# Mutating a nanobody against a betaproteobacterial acyl carrier protein

The surface this nanobody covers is a largely helical patch on an acyl carrier protein from Betaproteobacteria. Its middle is hydrophobic, with a phenylalanine and several aliphatic side chains, while polar and charged residues lie around it.

Target sequence: MDQEIEILKQYIRNETGHTGPIEPDDDLLKTGLLDSFSIVSLAMFAQEHFGVEFEGDDLVRENLASLSSLVALIRRRSTSE

Starting nanobody: QVKLQESGGGLVQPGGSLRLSCASSVPVKDLNSTGWYRQAPGKQRELVAGIYRNGRIVYADSVKGRFTISRDDAKNTVFLQMNSLTTEDTAVYYCNALDETGDSSSWYWGQGTQVTVSS

All structures and outcomes described here are computed, and none has been measured in an experiment. Residues are numbered sequentially along each chain, without a standard antibody scheme.

At the start, the nanobody's CDR1 and CDR2 loops meet target Asp35, Ser36 and Phe37. CDR3 reaches target Arg61 and a cluster of aliphatic residues, and the framework lies against target Phe37, Val40, Met44 and Leu59. Each round mutates the best design so far, called the reference, and is compared with it.

## Round 1: Y52P

Binder Tyr52, in CDR2, hydrogen-bonds to target Asp35 and rests against both that residue and Phe37. With proline in its place, the design ranks about level with the reference, which stays. The variant has no reliable modelled pose, so its contacts cannot explain why losing the ring and hydroxyl makes so little difference.

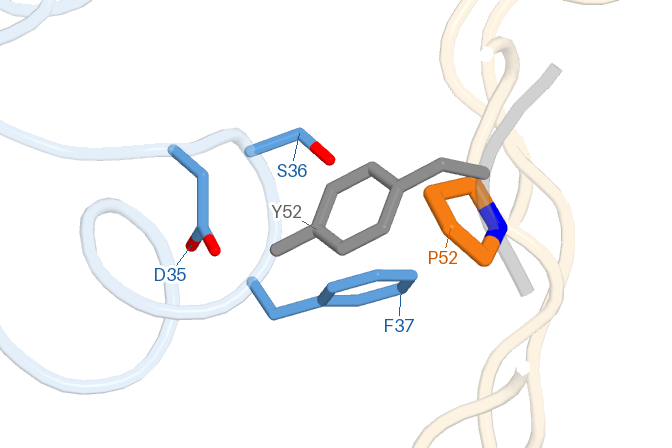
Y52P beside target Asp35, Ser36 and Phe37, with the old side chain in gray, the new one in orange and target residues in blue. Dashes in these pictures mark polar contacts in a single prediction; a bond that most other predictions lack is treated as absent in the text.

## Round 2: S105G and S106R

Two CDR3 serines change together: Ser105 lies against target Arg61, and Ser106 only grazes target Val60 and Arg61. The result is a large predicted gain, and the pair enters the reference.

Gly105 makes a backbone-to-backbone hydrogen bond with target Arg61. Arg106 forms a salt bridge with target Asp57, hydrogen-bonds to the Gly56 backbone and leans on Val60. Elsewhere, binder Trp109 trades target Leu59 for Met44, and binder Tyr37 loses its packing against target Phe37. Glycine may let the backbones approach while arginine reaches an acidic edge, but the round cannot divide the credit.

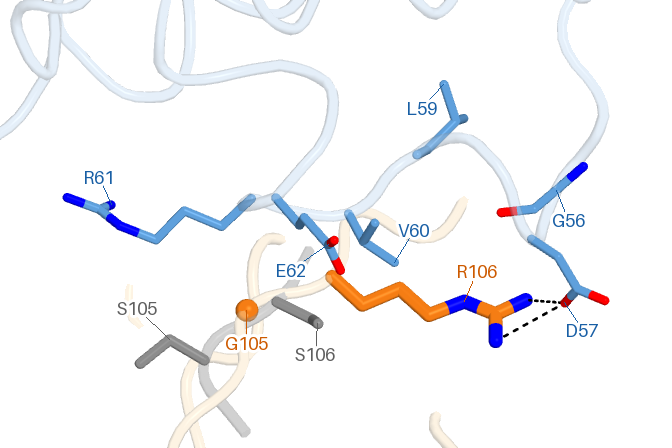
S105G and S106R with target Gly56, Asp57, Val60, Arg61 and their neighbors.

## Round 3: V58K

In CDR2, Val58 sits against the ring of target Phe37. Lysine here is expected to help, and it is carried forward. Lys58 gives up the ring contact for a salt bridge with target Asp35. A long, positive side chain probably suits this spot because it can reach a carboxylate that valine cannot pair with.

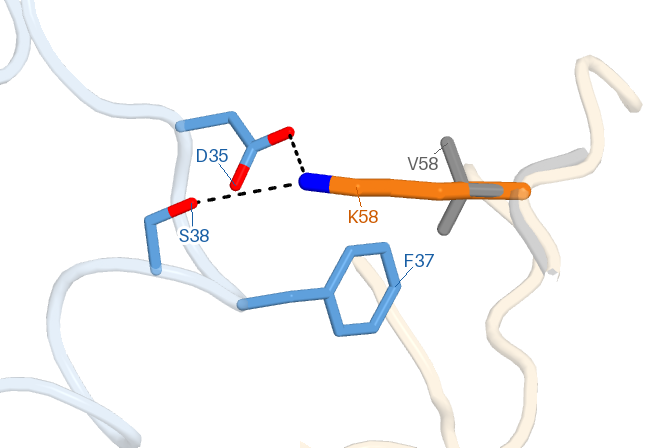
V58K near target Asp35, Phe37 and Ser38.

## Round 4: G50N and G105D

Gly50 in CDR2 is just within reach of target Phe37, and Gly105 in CDR3 holds the backbone hydrogen bond to target Arg61. Giving both side chains is strongly disfavored by the calculation, so the glycines stay.

No dependable pose emerges. Asparagine might crowd Phe37, or aspartate might disturb the backbone pairing, and either or both could be responsible.

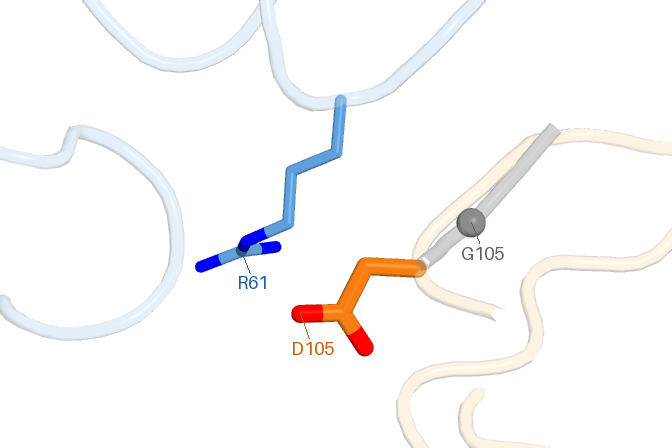
G105D beside target Arg61.

## Round 5: I51H

Ile51 of CDR2 makes only glancing contact with target Phe37. The histidine variant is a poorer predicted binder and is set aside.

His51 is just as marginal a contact, but other binder residues shift. Tyr37, Leu98 and Glu100 gain packing against target Phe37, Ser36 and Arg61, respectively, while binder Gln44 leaves target Phe45. These changes do not clearly explain the loss. Isoleucine may support the nanobody's own core better than a polar ring does.

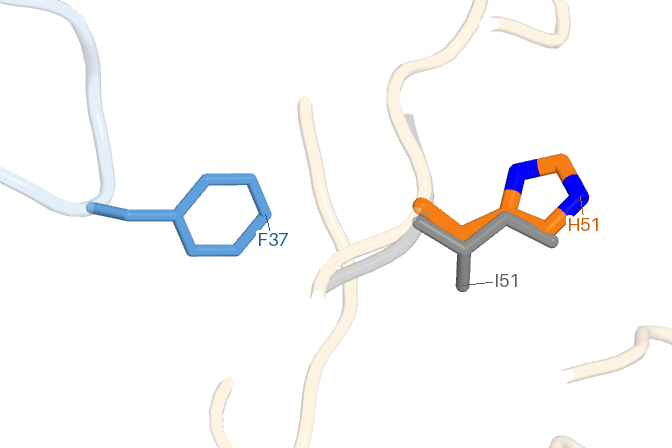
I51H with target Phe37.

## Round 6: W107I

Trp107 in CDR3 nestles among target Leu29, Ser36, Ile39, Val40, Leu59, Val60 and Leu64, and hydrogen-bonds to the backbones of Ser36 and Leu59. Isoleucine ranks far lower, and tryptophan is retained.

Ile107 touches only target Val40. Being hydrophobic is apparently not enough here: the broad indole spans the cluster and offers a hydrogen-bond donor, and a small branched side chain does neither.

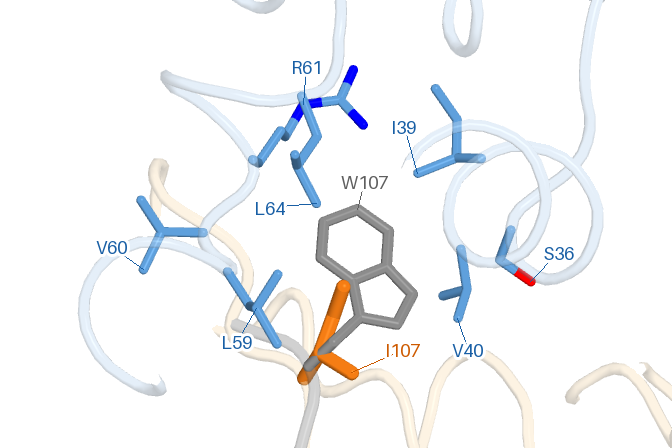
W107I among target Ser36, Ile39, Val40, Leu59, Val60, Arg61 and Leu64.

## Round 7: T34V

Thr34, in CDR1, merely brushes target Phe37. The calculation favors valine, which joins the reference.

Val34 brushes the same ring, so target contacts do not account for the gain. Valine keeps threonine's shape but replaces its hydroxyl with a methyl group, which may sit better within the nanobody's fold.

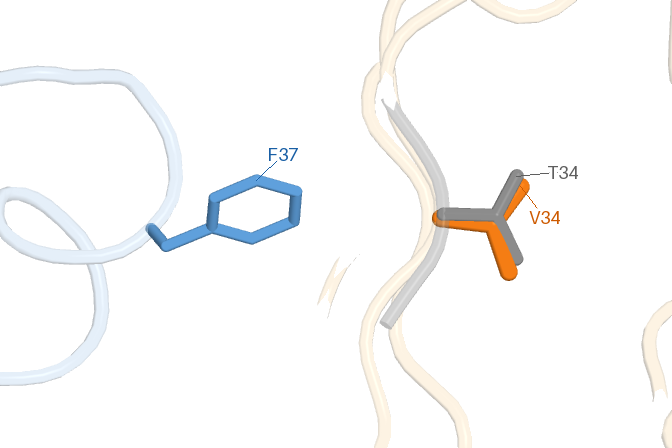
T34V near target Phe37.

## Round 8: G50R and I51V

The CDR2 neighbors Gly50 and Ile51 both lie at the fringe of target Phe37. Mutating them together brings a large predicted loss, and neither change is kept.

The variant cannot be placed with confidence. Adding a whole arginine side chain is more drastic than trimming isoleucine to valine, which makes crowding at position 50 plausible, although this pair does not isolate it.

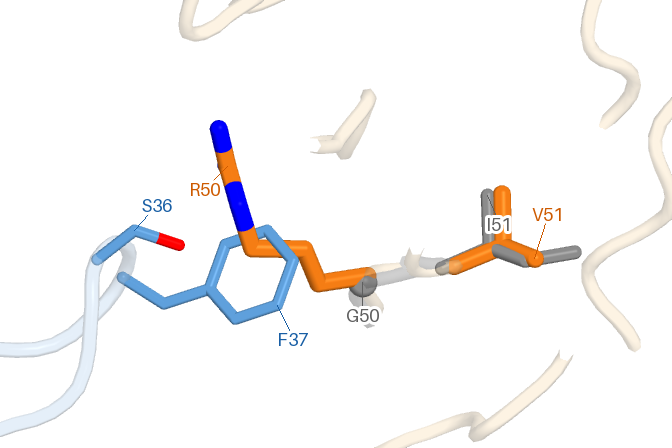
G50R and I51V laid onto the earlier design's pose, with target Ser36 and Phe37.

## Round 9: G50F

Binder Gly50, at the edge of target Phe37, now changes alone. The phenylalanine variant is a much poorer predicted binder, and the reference stands.

Again the pose is uncertain, but this time the loss belongs to position 50. Every variant with a side chain there fares badly, whether it is polar, charged or aromatic. A reasonable inference is that glycine leaves room for the target's ring.

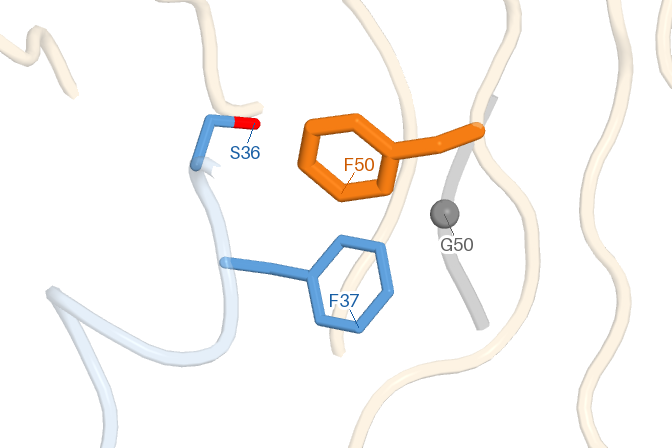
G50F beside target Ser36 and Phe37.

## Round 10: S104E

Ser104 in CDR3 has no lasting contact with the target. Glutamate leaves the ranking essentially unchanged and is not adopted. Glu104 finds no steady partner either, so the added charge probably faces solvent.

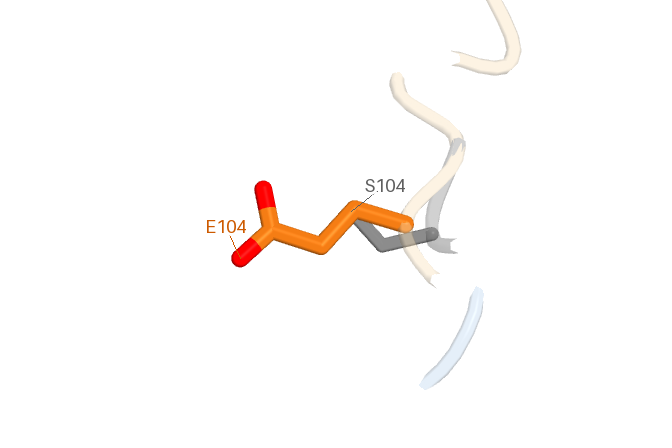
S104E, with no target residue close enough to draw.

## Round 11: R106V

Arg106 of CDR3 pairs with target Asp57 and lies along Val60. Valine is expected to hurt considerably, so arginine remains.

Val106 preserves the contact with target Val60 but loses the salt bridge. This suggests that arginine's charge and reach supply something that nonpolar packing alone cannot.

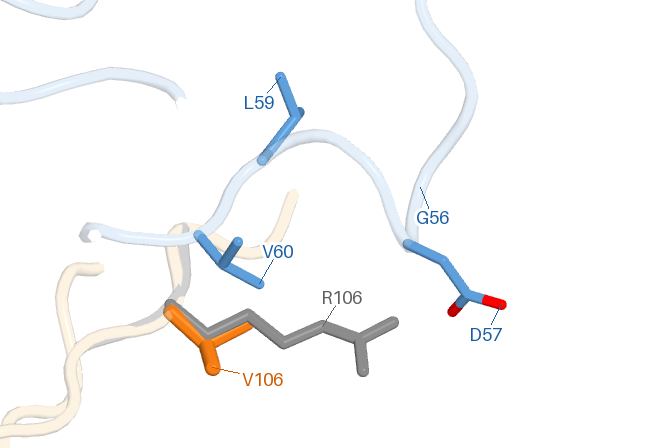
R106V with target Gly56, Asp57, Leu59 and Val60.

## Round 12: D30L

Asp30 sits in CDR1 without consistently touching the target. Leucine is neutral in the calculation, and the reference keeps aspartate. Leu30 also stays clear of the interface, which probably explains why so large a change in chemistry matters so little.

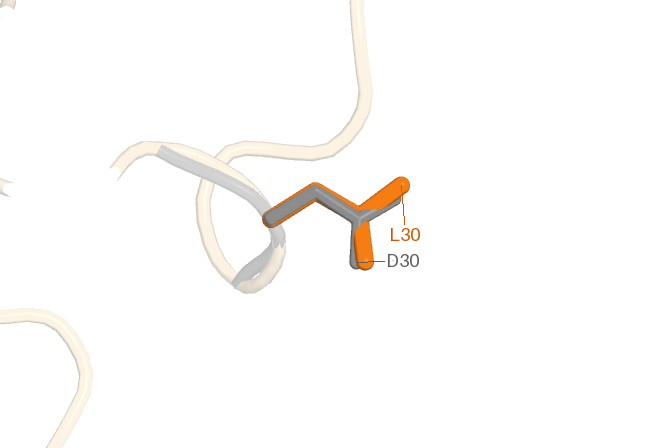
D30L, with no target residue near enough to show.

## Round 13: V34W

Val34 in CDR1 has only a faint contact with target Phe37. Tryptophan produces a large predicted loss and is dropped.

Trp34 gains no firmer hold on Phe37, and binder Trp107 loses its contact with target Leu29. Since valine ranks above both threonine and tryptophan, the position seems to suit a compact nonpolar group. A bulky ring may displace its neighbors.

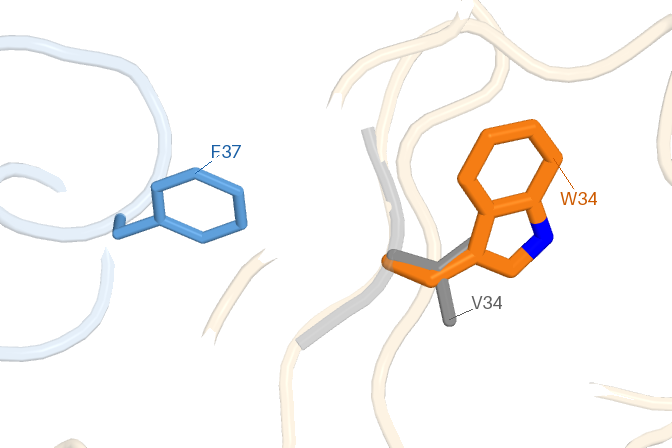
V34W beside target Phe37.

## Round 14: D103S and S104E

Neither Asp103 nor Ser104 in CDR3 steadily engages the target, and these mutations move a negative charge one place along the loop. The variant ranks about the same, leaving the reference in place.

Ser103 remains free, while Glu104 comes near the like charge of target Glu62. Any repulsion seems minor, perhaps because water screens these groups.

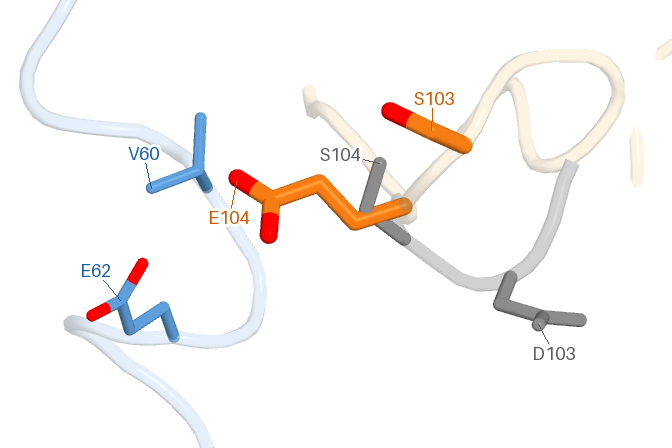
D103S and S104E with target Val60 and Glu62.

## Round 15: S33D and S104E

Ser33 in CDR1 hydrogen-bonds to target Ser36 and touches Phe37, whereas Ser104 in CDR3 has no regular partner. Together the mutations give no clear predicted gain or loss and are not carried forward.

Asp33 keeps serine's contacts and adds packing against target Ser36, and Glu104 skims target Glu62. Binder Trp107 loses its hydrogen bond to the Ser36 backbone. These changes may be small or may offset one another.

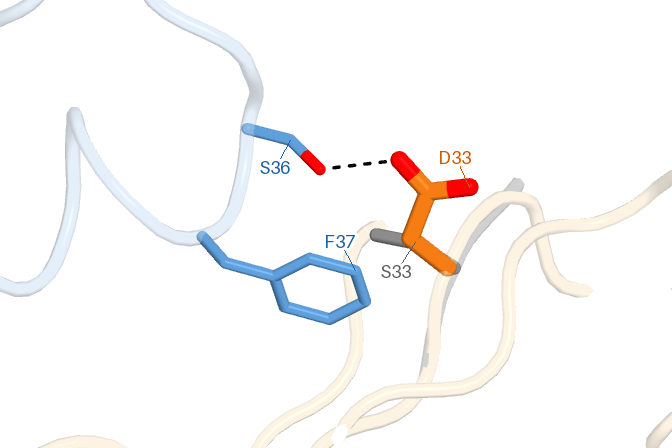
S33D near target Ser36 and Phe37.

## Round 16: E100I

Glu100 in CDR3 forms a salt bridge with target Arg61. Isoleucine is heavily disfavored by the calculation, and glutamate stays.

Ile100 makes no stable target contact, and binder Trp107 also stops packing against Arg61. The salt bridge may therefore do two jobs, attracting the arginine and holding it beside the tryptophan.

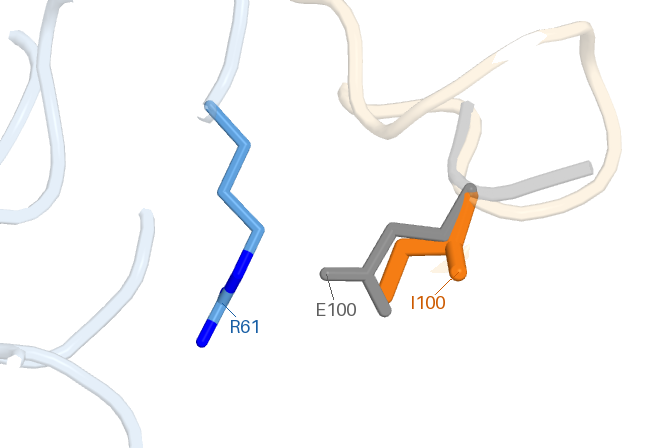
E100I with target Arg61.

## Round 17: S33D

Binder Ser33, which hydrogen-bonds to target Ser36 and rests on Phe37, changes on its own. The design ranks on a par with the reference, so serine is kept.

Asp33 maintains both interactions. Binder Tyr52 gains packing against target Asp35, while binder Trp107 again loses its bond to the Ser36 backbone. Either small polar side chain appears able to serve at position 33.

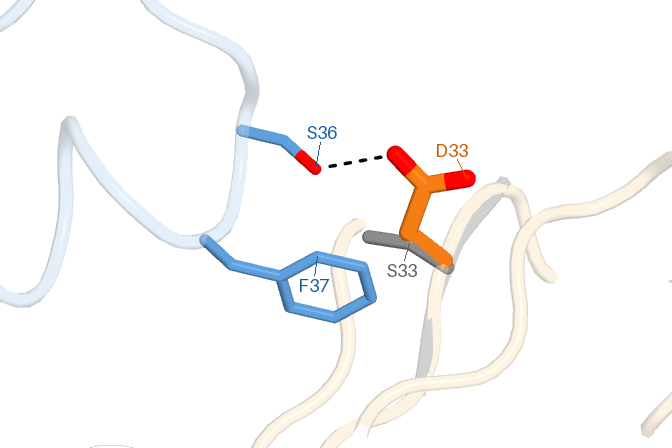
S33D beside target Ser36 and Phe37.

## The final design

The best design carries T34V, V58K, S105G and S106R. It is a far better predicted binder than the starting nanobody, and its interface is modelled with confidence.

Final nanobody: QVKLQESGGGLVQPGGSLRLSCASSVPVKDLNSVGWYRQAPGKQRELVAGIYRNGRIKYADSVKGRFTISRDDAKNTVFLQMNSLTTEDTAVYYCNALDETGDSGRWYWGQGTQVTVSS

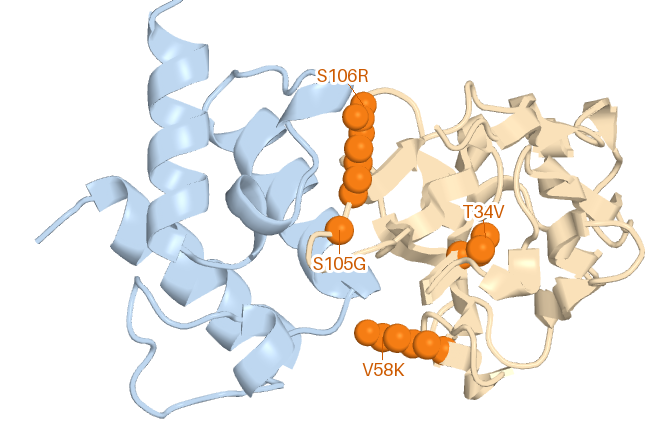
The final complex, with the target in pale blue, the binder in pale orange and side chains that differ from the start as orange spheres.

## What this target wants from a binder

The predictions favor a large aromatic anchor flanked by complementary charges. Binder Trp107 spans the target's aliphatic cluster and hydrogen-bonds to its backbone. Around it, the preferred residues are glutamate at binder position 100 for target Arg61, arginine at 106 for target Asp57, and lysine at 58 for target Asp35. Binder Gly105 pairs with the Arg61 backbone, though its contribution is never tested alone.

Near target Phe37, the calculation prefers glycine at binder position 50, compact valine at 34, and isoleucine over histidine at 51. Serine or aspartate at 33 can hydrogen-bond to target Ser36. Binder Tyr37, Gln44, Arg45, Leu47, Tyr52, Asn96 and Trp109 complete the modelled interface, but their individual importance is not established.

The changes to avoid, by these predictions, are adding bulk at 34 or 50, shrinking the tryptophan anchor, and replacing the charges at 100 or 106 with aliphatic groups. The mutations tried at binder positions 30, 103 and 104, which have little contact with the target, are expected to make little difference.